Reshaping a minibinder for pyocin activator protein PrtN

The target, PrtN from Snodgrassella alvi (possibly one domain of it): MKKYDYKPAIPLNVVIEDWFPDLTFATAKKKAAKQQLPFPVFKIRPSNKAPYMVRILDLANTLKRTSDVAVEDWTSMHI

The starting binder, 75 residues long: SSREEALDFLQAAAQLLSEYVEDGELSLEEASAIGLLVLRYAKAPKIEAEFARDNPEIYERLRRAHEERQRRAAQ

Modelled complex:
Amino acid sequence: MKKYDYKPAIPLNVVIEDWFPDLTFATAKKKAAKQQLPFPVFKIRPSNKAPYMVRILDLANTLKRTSDVAVEDWTSMHI
Amino acid sequence: SSREEALDFLQAAAQLLSEYVEDGELSLEEASAIGLLVLRYAKAPKIEAEFARDNPEIYERLRRAHEERQRRAAQ
């Protein structure tokens, strides 16, 4: 049994609507297929029709890291 | 900032909810619903107060887990 089967997860469309409003869901799906989103995604089953899912922990880690990078970018601008 | 605090809380909550599912304390569906609620409160300016008001027992468990993570990170 894969470990991620026990981790809370939500559909990609909810993540995009709530946190990434600049992306359409159609664009987000294309990025997911190419592994171009800044957070991991997965499908519950191997099917083109299966929705992409995002583990809440993975999303939390990504959002926190992105916030930290923004702070570092501000600091770096004063070099 | 309140954003950074909200994201720290979300991270701690997500970890705790995963552990509860693995231990059988919560179903995956329940933990995902709670996680979604925490995620949506993370966008609000009053994240901790509103979550604590609405979910006092879960908030207390999550707050203790968050403090434990901070203590371990200091070591």

The binder meets the site mainly through its first two helices. On helix 1, Leu7, Leu10 and Ala14 rest against a target helix running through Ile56, Leu57, Ala60, Leu63 and Lys64. Binder Gln11 hydrogen-bonds to target Asn61, and binder Asp8 forms a salt bridge with target Lys64. Helix 2 and the loop after it cover the target's Lys7 to Ile10 stretch, along with its Asp18, Trp19 and Leu59.

Every structure and binding effect here is a computed estimate, plausible perhaps, but never measured. Each round makes its substitutions in the baseline, the best design so far, and is judged against it.

1. At a best estimate, does Q11D+L36K strengthen, weaken or preserve binding? It weakens it, by this prediction. In the baseline, binder Gln11 hydrogen-bonds to target Asn61 and leans on Lys64, while binder Leu36 covers target Ile10. The variant cannot be placed reliably on the target, so its contacts are unknown. Aspartate may be too short for the hydrogen bond, and lysine brings a charge to a nonpolar contact. Either could be responsible.

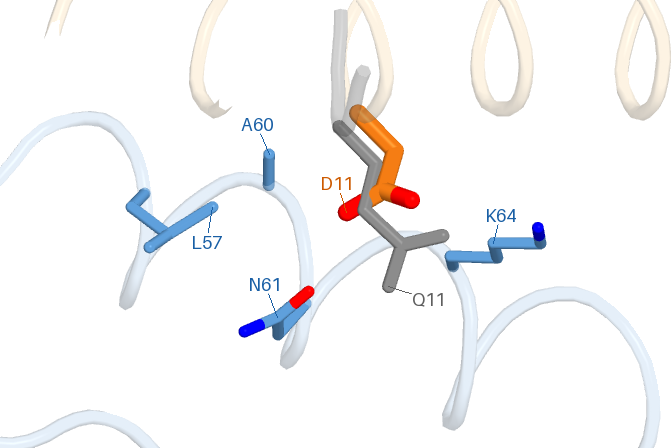
Q11D, with the old side chain gray, the new one orange, and target Leu57, Ala60, Asn61 and Lys64 blue. These views use one predicted model apiece and draw its polar contacts as dashes; the discussion ignores those that don't recur across predictions.

2. What verdict describes the predicted effect of Q11V+A31V on binding? Decline, and a steep one. No dependable arrangement of the complex emerges. Valine has no polar group to replace the bond from binder Gln11 to target Asn61. At binder position 31, its branched side chain may crowd target Pro8, where alanine fits.

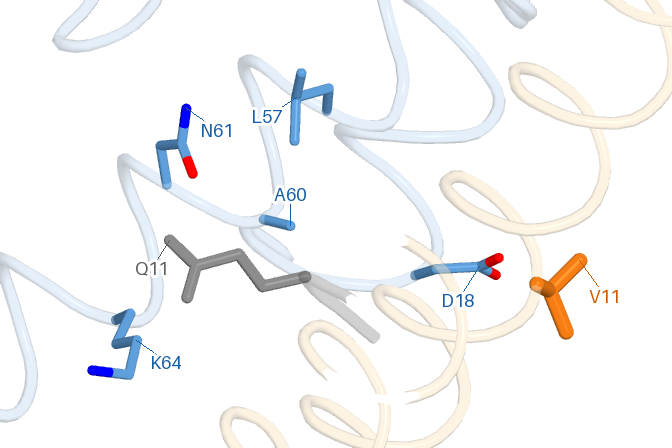
Q11V, overlaid on the baseline's pose, near target Leu57, Ala60, Asn61 and Lys64.

3. Which word fits the modelled binding of L7Y+A31V, stronger or weaker? Weaker, by a wide margin. Binder Leu7 normally lies against target Leu63 and Lys64, and binder Ala31 against target Pro8. Both side chains grow, and the binder's position becomes uncertain. A31V has now appeared in two heavy losses, which casts suspicion on it, though neither round isolates it.

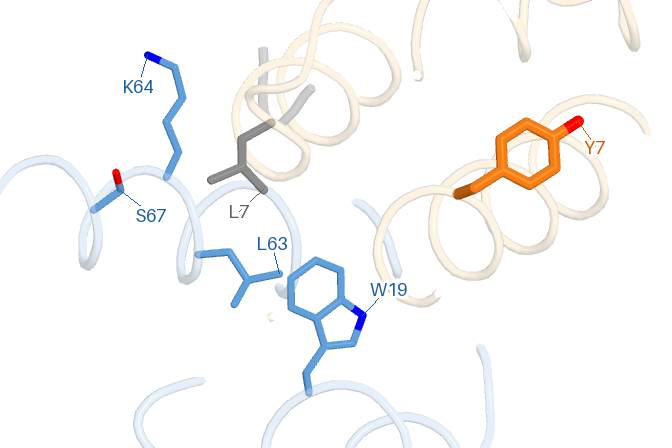
L7Y, overlaid on the baseline's pose, with target Trp19, Leu63, Lys64 and Ser67.

4. True or false: R3T+L7A is expected to cost the binder some of its binding. True, the prediction is a loss. Binder Arg3 only grazes target Trp19, whereas Leu7 sits firmly on target Leu63 and Lys64. Trimming leucine to alanine removes nonpolar surface and seems the likelier cause, but there is no trustworthy structure to check this against.

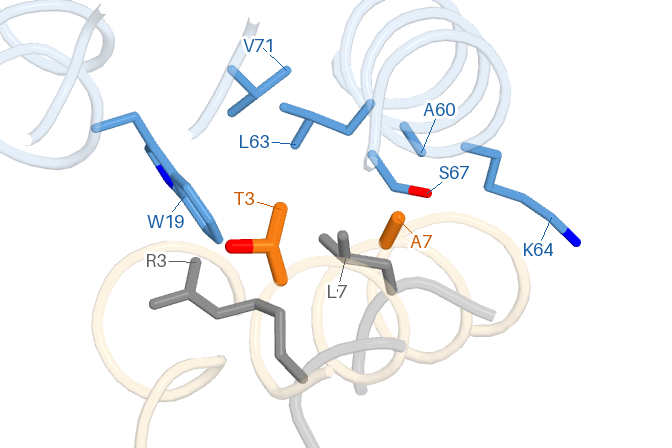
R3T+L7A beside target Trp19, Leu63, Lys64 and Ser67.

5. Could E4R+Y20L give the binder a tighter hold on the target? Yes, a tighter hold is predicted, and the pair joins the baseline. Both positions lie on binder helix 1, and neither touches the target consistently before or after the change. The contacts therefore do not explain the gain, nor show which substitution supplies it.

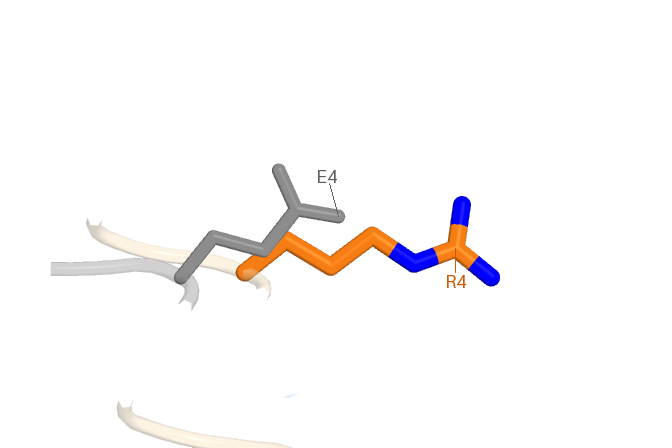
E4R on the binder, with no target residue near enough to draw.

6. Would R3K+K43M bind any differently from the baseline? Yes, more weakly, as computed. Binder Lys43, in the loop after helix 2, lies against target Asp18 and Trp19 and donates a hydrogen bond to the Asp18 backbone. Methionine stays on Trp19 but has no amino group and lets go of Asp18. That plausibly explains the loss, although binder position 3 also gives up a faint contact with target Ser67.

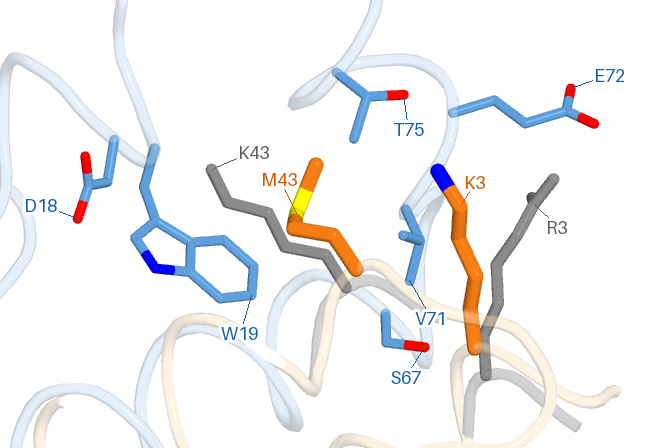
R3K+K43M with target residues including Asp18, Trp19 and Ser67.

7. Is L10R+Q11H estimated to strengthen, weaken or preserve binding? It weakens it greatly, by this estimate. In the baseline, binder Leu10 covers target Ala60, and binder Gln11 hydrogen-bonds to target Asn61 and Lys64. The variant has no convincing docked position. A long, charged arginine probably suits the nonpolar spot at Ala60 poorly, and histidine's ring may not reproduce the reach of glutamine's amide.

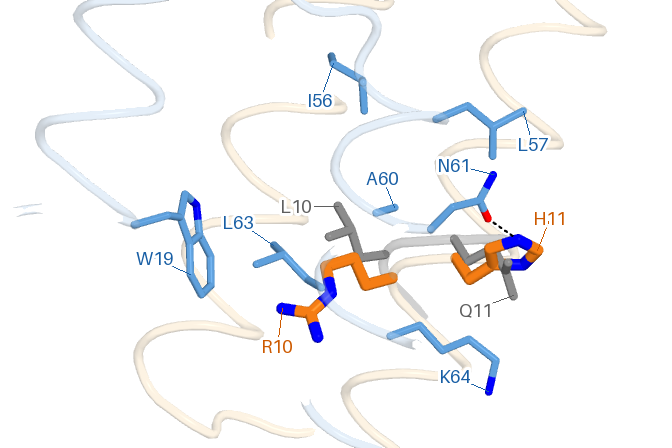
L10R+Q11H facing target Leu57, Ala60, Asn61, Leu63 and Lys64.

8. What is the computed consequence of Q11D+L39M for binding? Decline. The substitutions replace binder Gln11, the partner of target Asn61 and Lys64, and binder Leu39, which nestles against target Trp19 and Leu59. The new contacts are too uncertain to read. Methionine is a fairly mild replacement for leucine, so Q11D, also present in the first round's loss, is the more natural suspect.

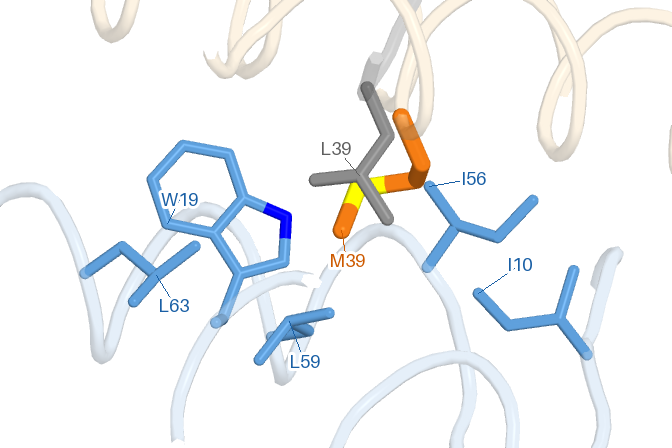
L39M among target Ile10, Trp19, Ile56, Leu59 and Leu63.

9. Stronger or weaker: which describes the predicted binding of R3Q+L7Q? Weaker. Where binder Leu7 presses on target Leu63 and Lys64, glutamine merely brushes them and Ser67. Binder position 3 also loses its light touch on target Ser67. The likely lesson is that Leu63 and the hydrocarbon stem of Lys64 prefer a nonpolar neighbor to an amide.

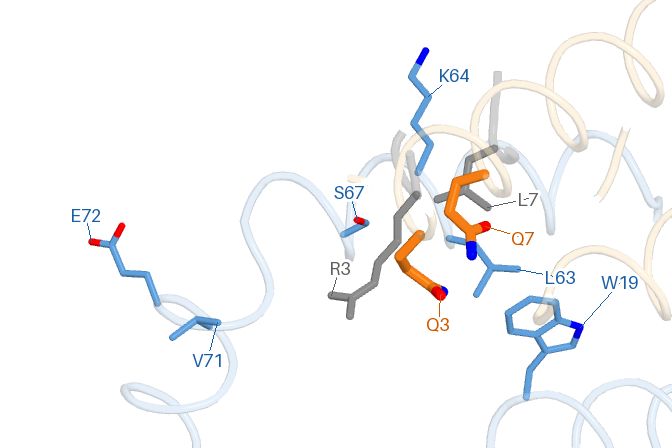
R3Q+L7Q near target Trp19, Leu63, Lys64 and Ser67.

10. True or false: R3L+A14V would give up some modelled binding. True, and a great deal of it. Binder Arg3 hardly reaches target Ser67, but Ala14 tucks its methyl group against target Ile56 and Leu57. Valine may be too bulky there and hold the helices apart. With two changes and no reliable model of the complex, that remains an inference.

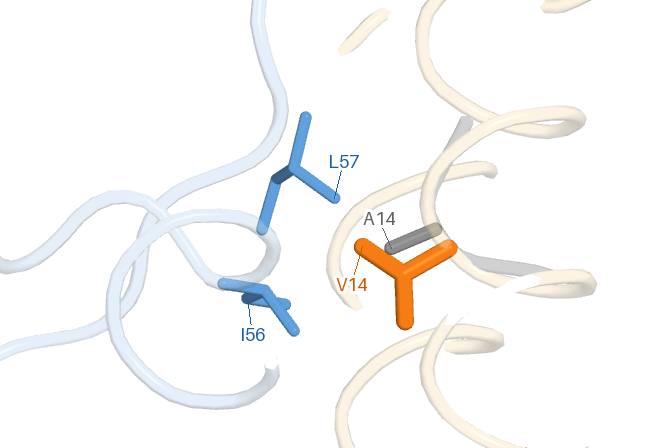
A14V opposite target Ile56 and Leu57.

11. Might D8W+L39D tighten the binder's grip? No, the predicted grip stays similar, and the baseline is kept. Binder Trp8 only skims target Lys64, where aspartate made a salt bridge. Binder Asp39 trades leucine's packing on target Trp19 and Leu59 for a hydrogen bond to Trp19 and contact with Ile10 and the like-charged Asp18. The binder also shifts: its Leu10 gains target Trp19 and Leu59, and its Gln11 gains target Ala60, while its Leu7 and Gln11 lose their hold on target Lys64. Gains and losses may roughly cancel.

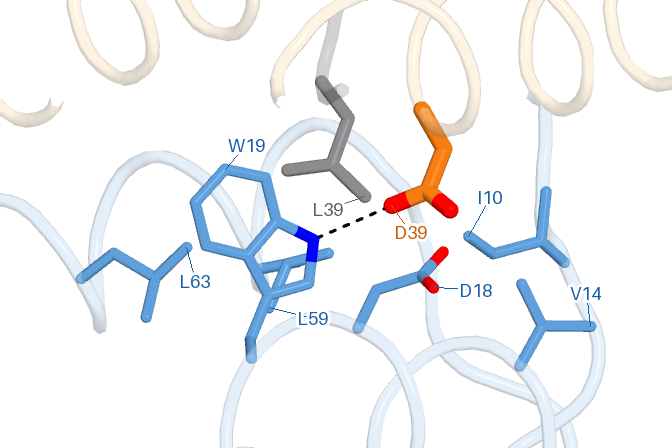
L39D surrounded by target Ile10, Val14, Asp18, Trp19 and Leu59.

12. Does L7Q+Q11E change how the binder is expected to bind? Yes, it is predicted to bind far more weakly. No clear bound arrangement is found. Glutamine at binder position 7 has already shown poor contact with target Leu63 and Lys64. Glutamate keeps the shape of binder Gln11 but adds a charge and cannot donate a hydrogen bond, which may upset the pairing with target Asn61 and Lys64.

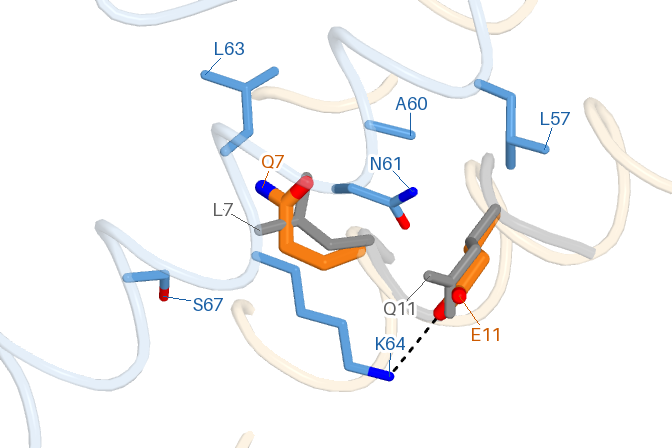
L7Q+Q11E along target Ala60, Asn61, Leu63, Lys64 and Ser67.

13. What is the best estimate for E22R+R61Y: binding strengthened, weakened or preserved? Greatly strengthened, by this prediction, and both substitutions are carried forward. Binder position 22, on helix 1, lies against target Tyr6 as either glutamate or arginine. Arginine can interact favorably with an aromatic ring, which may help. Binder position 61, on helix 4, has no lasting target contact in either form, but an indirect contribution cannot be excluded.

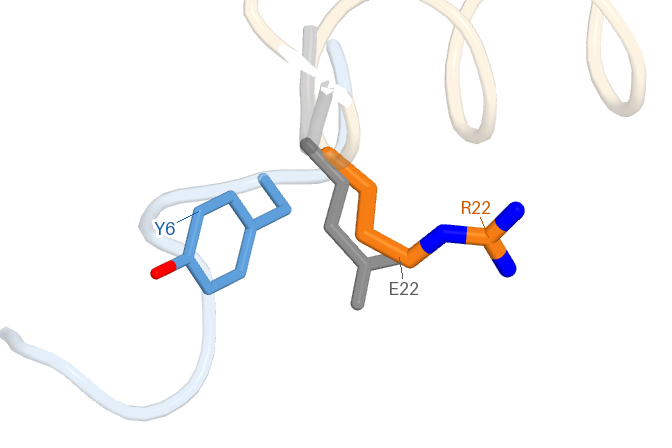
E22R next to target Tyr6.

14. Which verdict sums up the modelled effect of S32W+G35M on binding? Decline, a severe one. On helix 2, binder Ser32 sits against target Pro8 and hydrogen-bonds to the Ala9 backbone, while binder Gly35 just reaches target Ile56. The variant's placement is unresolved. Tryptophan removes the serine hydroxyl, and both replacements add bulk where the helix probably needs to approach closely.

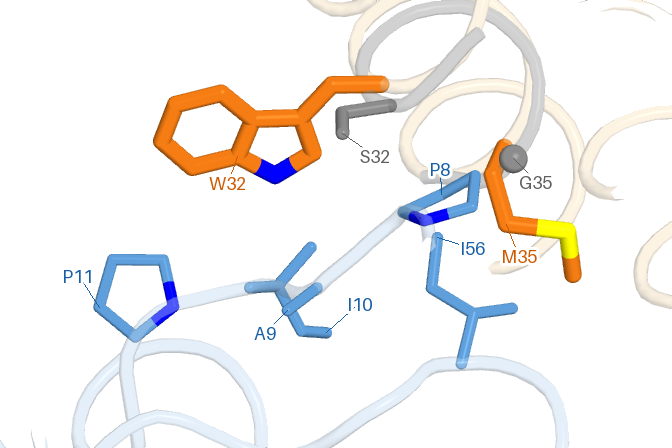
S32W+G35M with target Pro8, Ala9, Ile10, Pro11 and Ile56.

15. Is the computed binding of L28Y+K43H stronger or weaker? Much weaker. Binder Leu28 only lightly touches the target loop, whereas tyrosine settles against target Tyr6, Lys7 and Pro8 and hydrogen-bonds to the backbone of Lys7 and Ala9. Binder Leu39 also gains target Ile56. However, binder His43 keeps target Trp19 while losing Asp18, and binder Ser32 loses its packing on target Pro8. The lost Asp18 contact echoes K43M, but the contacts do not readily account for so large a drop.

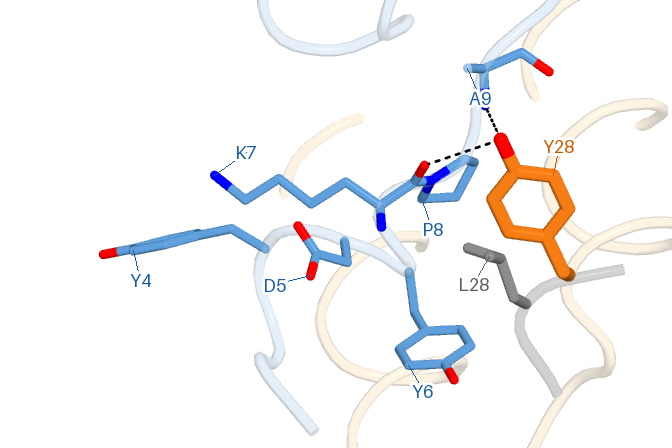
L28Y beside the target stretch from Tyr4 to Ala9.

16. True or false: I47G is predicted to cost the binder some binding. False; it gains binding in the prediction and becomes the baseline. Position 47 lies on binder helix 3, and neither isoleucine nor glycine makes a persistent contact with the target. The gain belongs to this substitution alone, yet the contacts offer no reason for it.

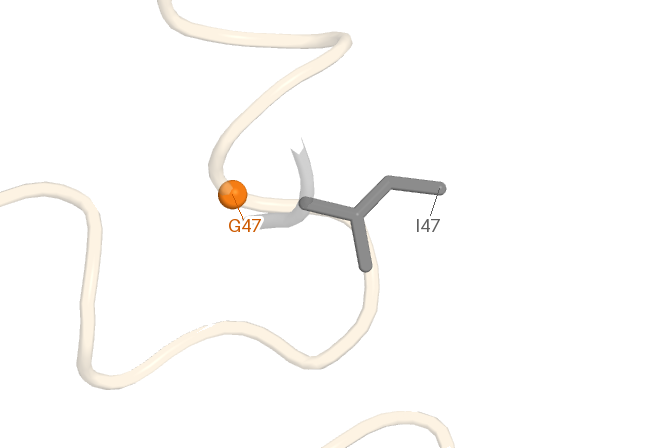
I47G on the binder, with no target residue within drawing range.

17. Could R4N make the hold on the target tighter? No, the computed hold is about the same, so Arg4 stays. In the current baseline, binder Arg4 forms a salt bridge with target Asp68 but also sits near the positive charge of target Lys64. Asparagine scarcely reaches Asp68, and binder Gln11 stops packing against target Lys64. Removing an attraction and a repulsion together may leave little net change.

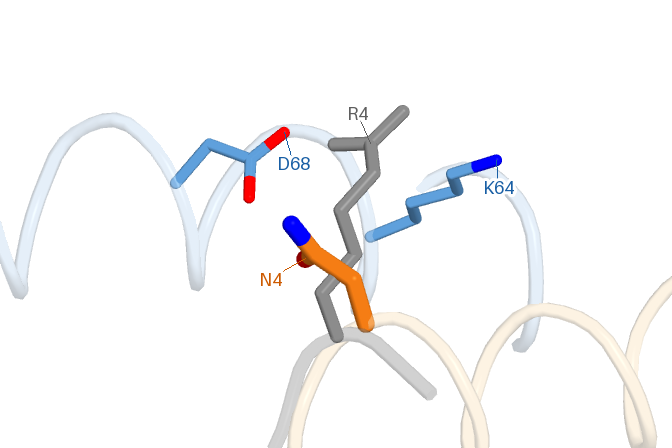
R4N with target Lys64 and Asp68.

18. Would L39Y leave binding any different from the baseline's? Yes, it is predicted to be far weaker. Tyrosine keeps leucine's contacts with target Trp19 and Leu59, adds Ile10, Val14 and Asp18, and hydrogen-bonds to Asp18 and Trp19. Binder Leu10 and Gln11 gain target Ile56 and Ala60, respectively, but binder Ala42 loses target Trp19. The large ring may disturb the fit around Trp19, at a cost the added contacts do not repay.

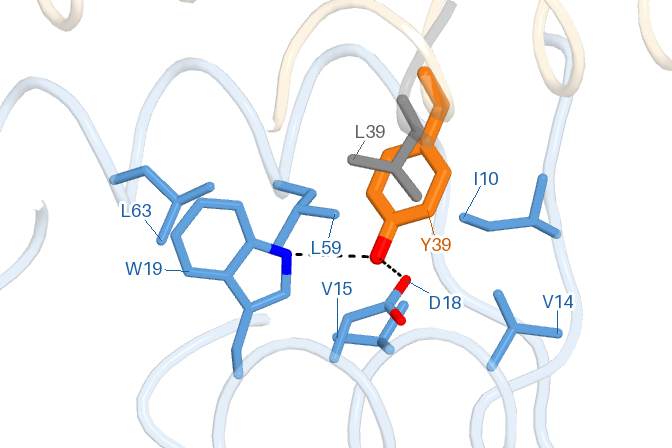
L39Y amid target Ile10, Val14, Asp18, Trp19 and Leu59.

The best design overall carries E4R+Y20L+E22R+I47G+R61Y and is predicted to bind far better than the start.

Its sequence: SSRREALDFLQAAAQLLSELVRDGELSLEEASAIGLLVLRYAKAPKGEAEFARDNPEIYEYLRRAHEERQRRAAQ

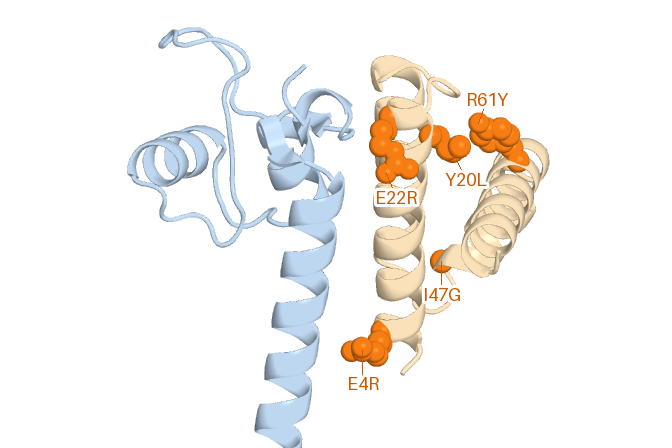
The final complex, with the target pale blue, the binder pale orange and the side chains changed from the start as orange spheres.

What, then, does this target want from a binder? On helix 1, the predictions favor nonpolar Leu7 and Leu10 against target Leu63, Lys64 and Ala60, a small Ala14 against target Ile56 and Leu57, and the amide of Gln11 bonded to target Asn61 and Lys64. On helix 2, they favor small residues at positions 31, 32 and 35, with Ser32 bonded to the backbone of target Ala9. They also favor keeping binder Leu36 on target Ile10, binder Leu39 on target Trp19 and Leu59, and binder Lys43 beside target Asp18. Most of these preferences rest on paired substitutions, and the salt bridge from binder Arg40 to target Asp18 is untested.

The predicted gains come from the rim and beyond: binder Arg22 beside target Tyr6 together with binder Tyr61, then the binder's Arg4 and Leu20 pair, and its Gly47. The salt bridges from binder positions 4 and 8 look negotiable, and position 39 accepts aspartate when Trp8 accompanies it and the binder shifts. The predictions argue against enlarging the small interface residues, replacing Gln11 or Lys43, making positions 7 or 10 polar, or putting tyrosine at position 39, even though it touches more of the target.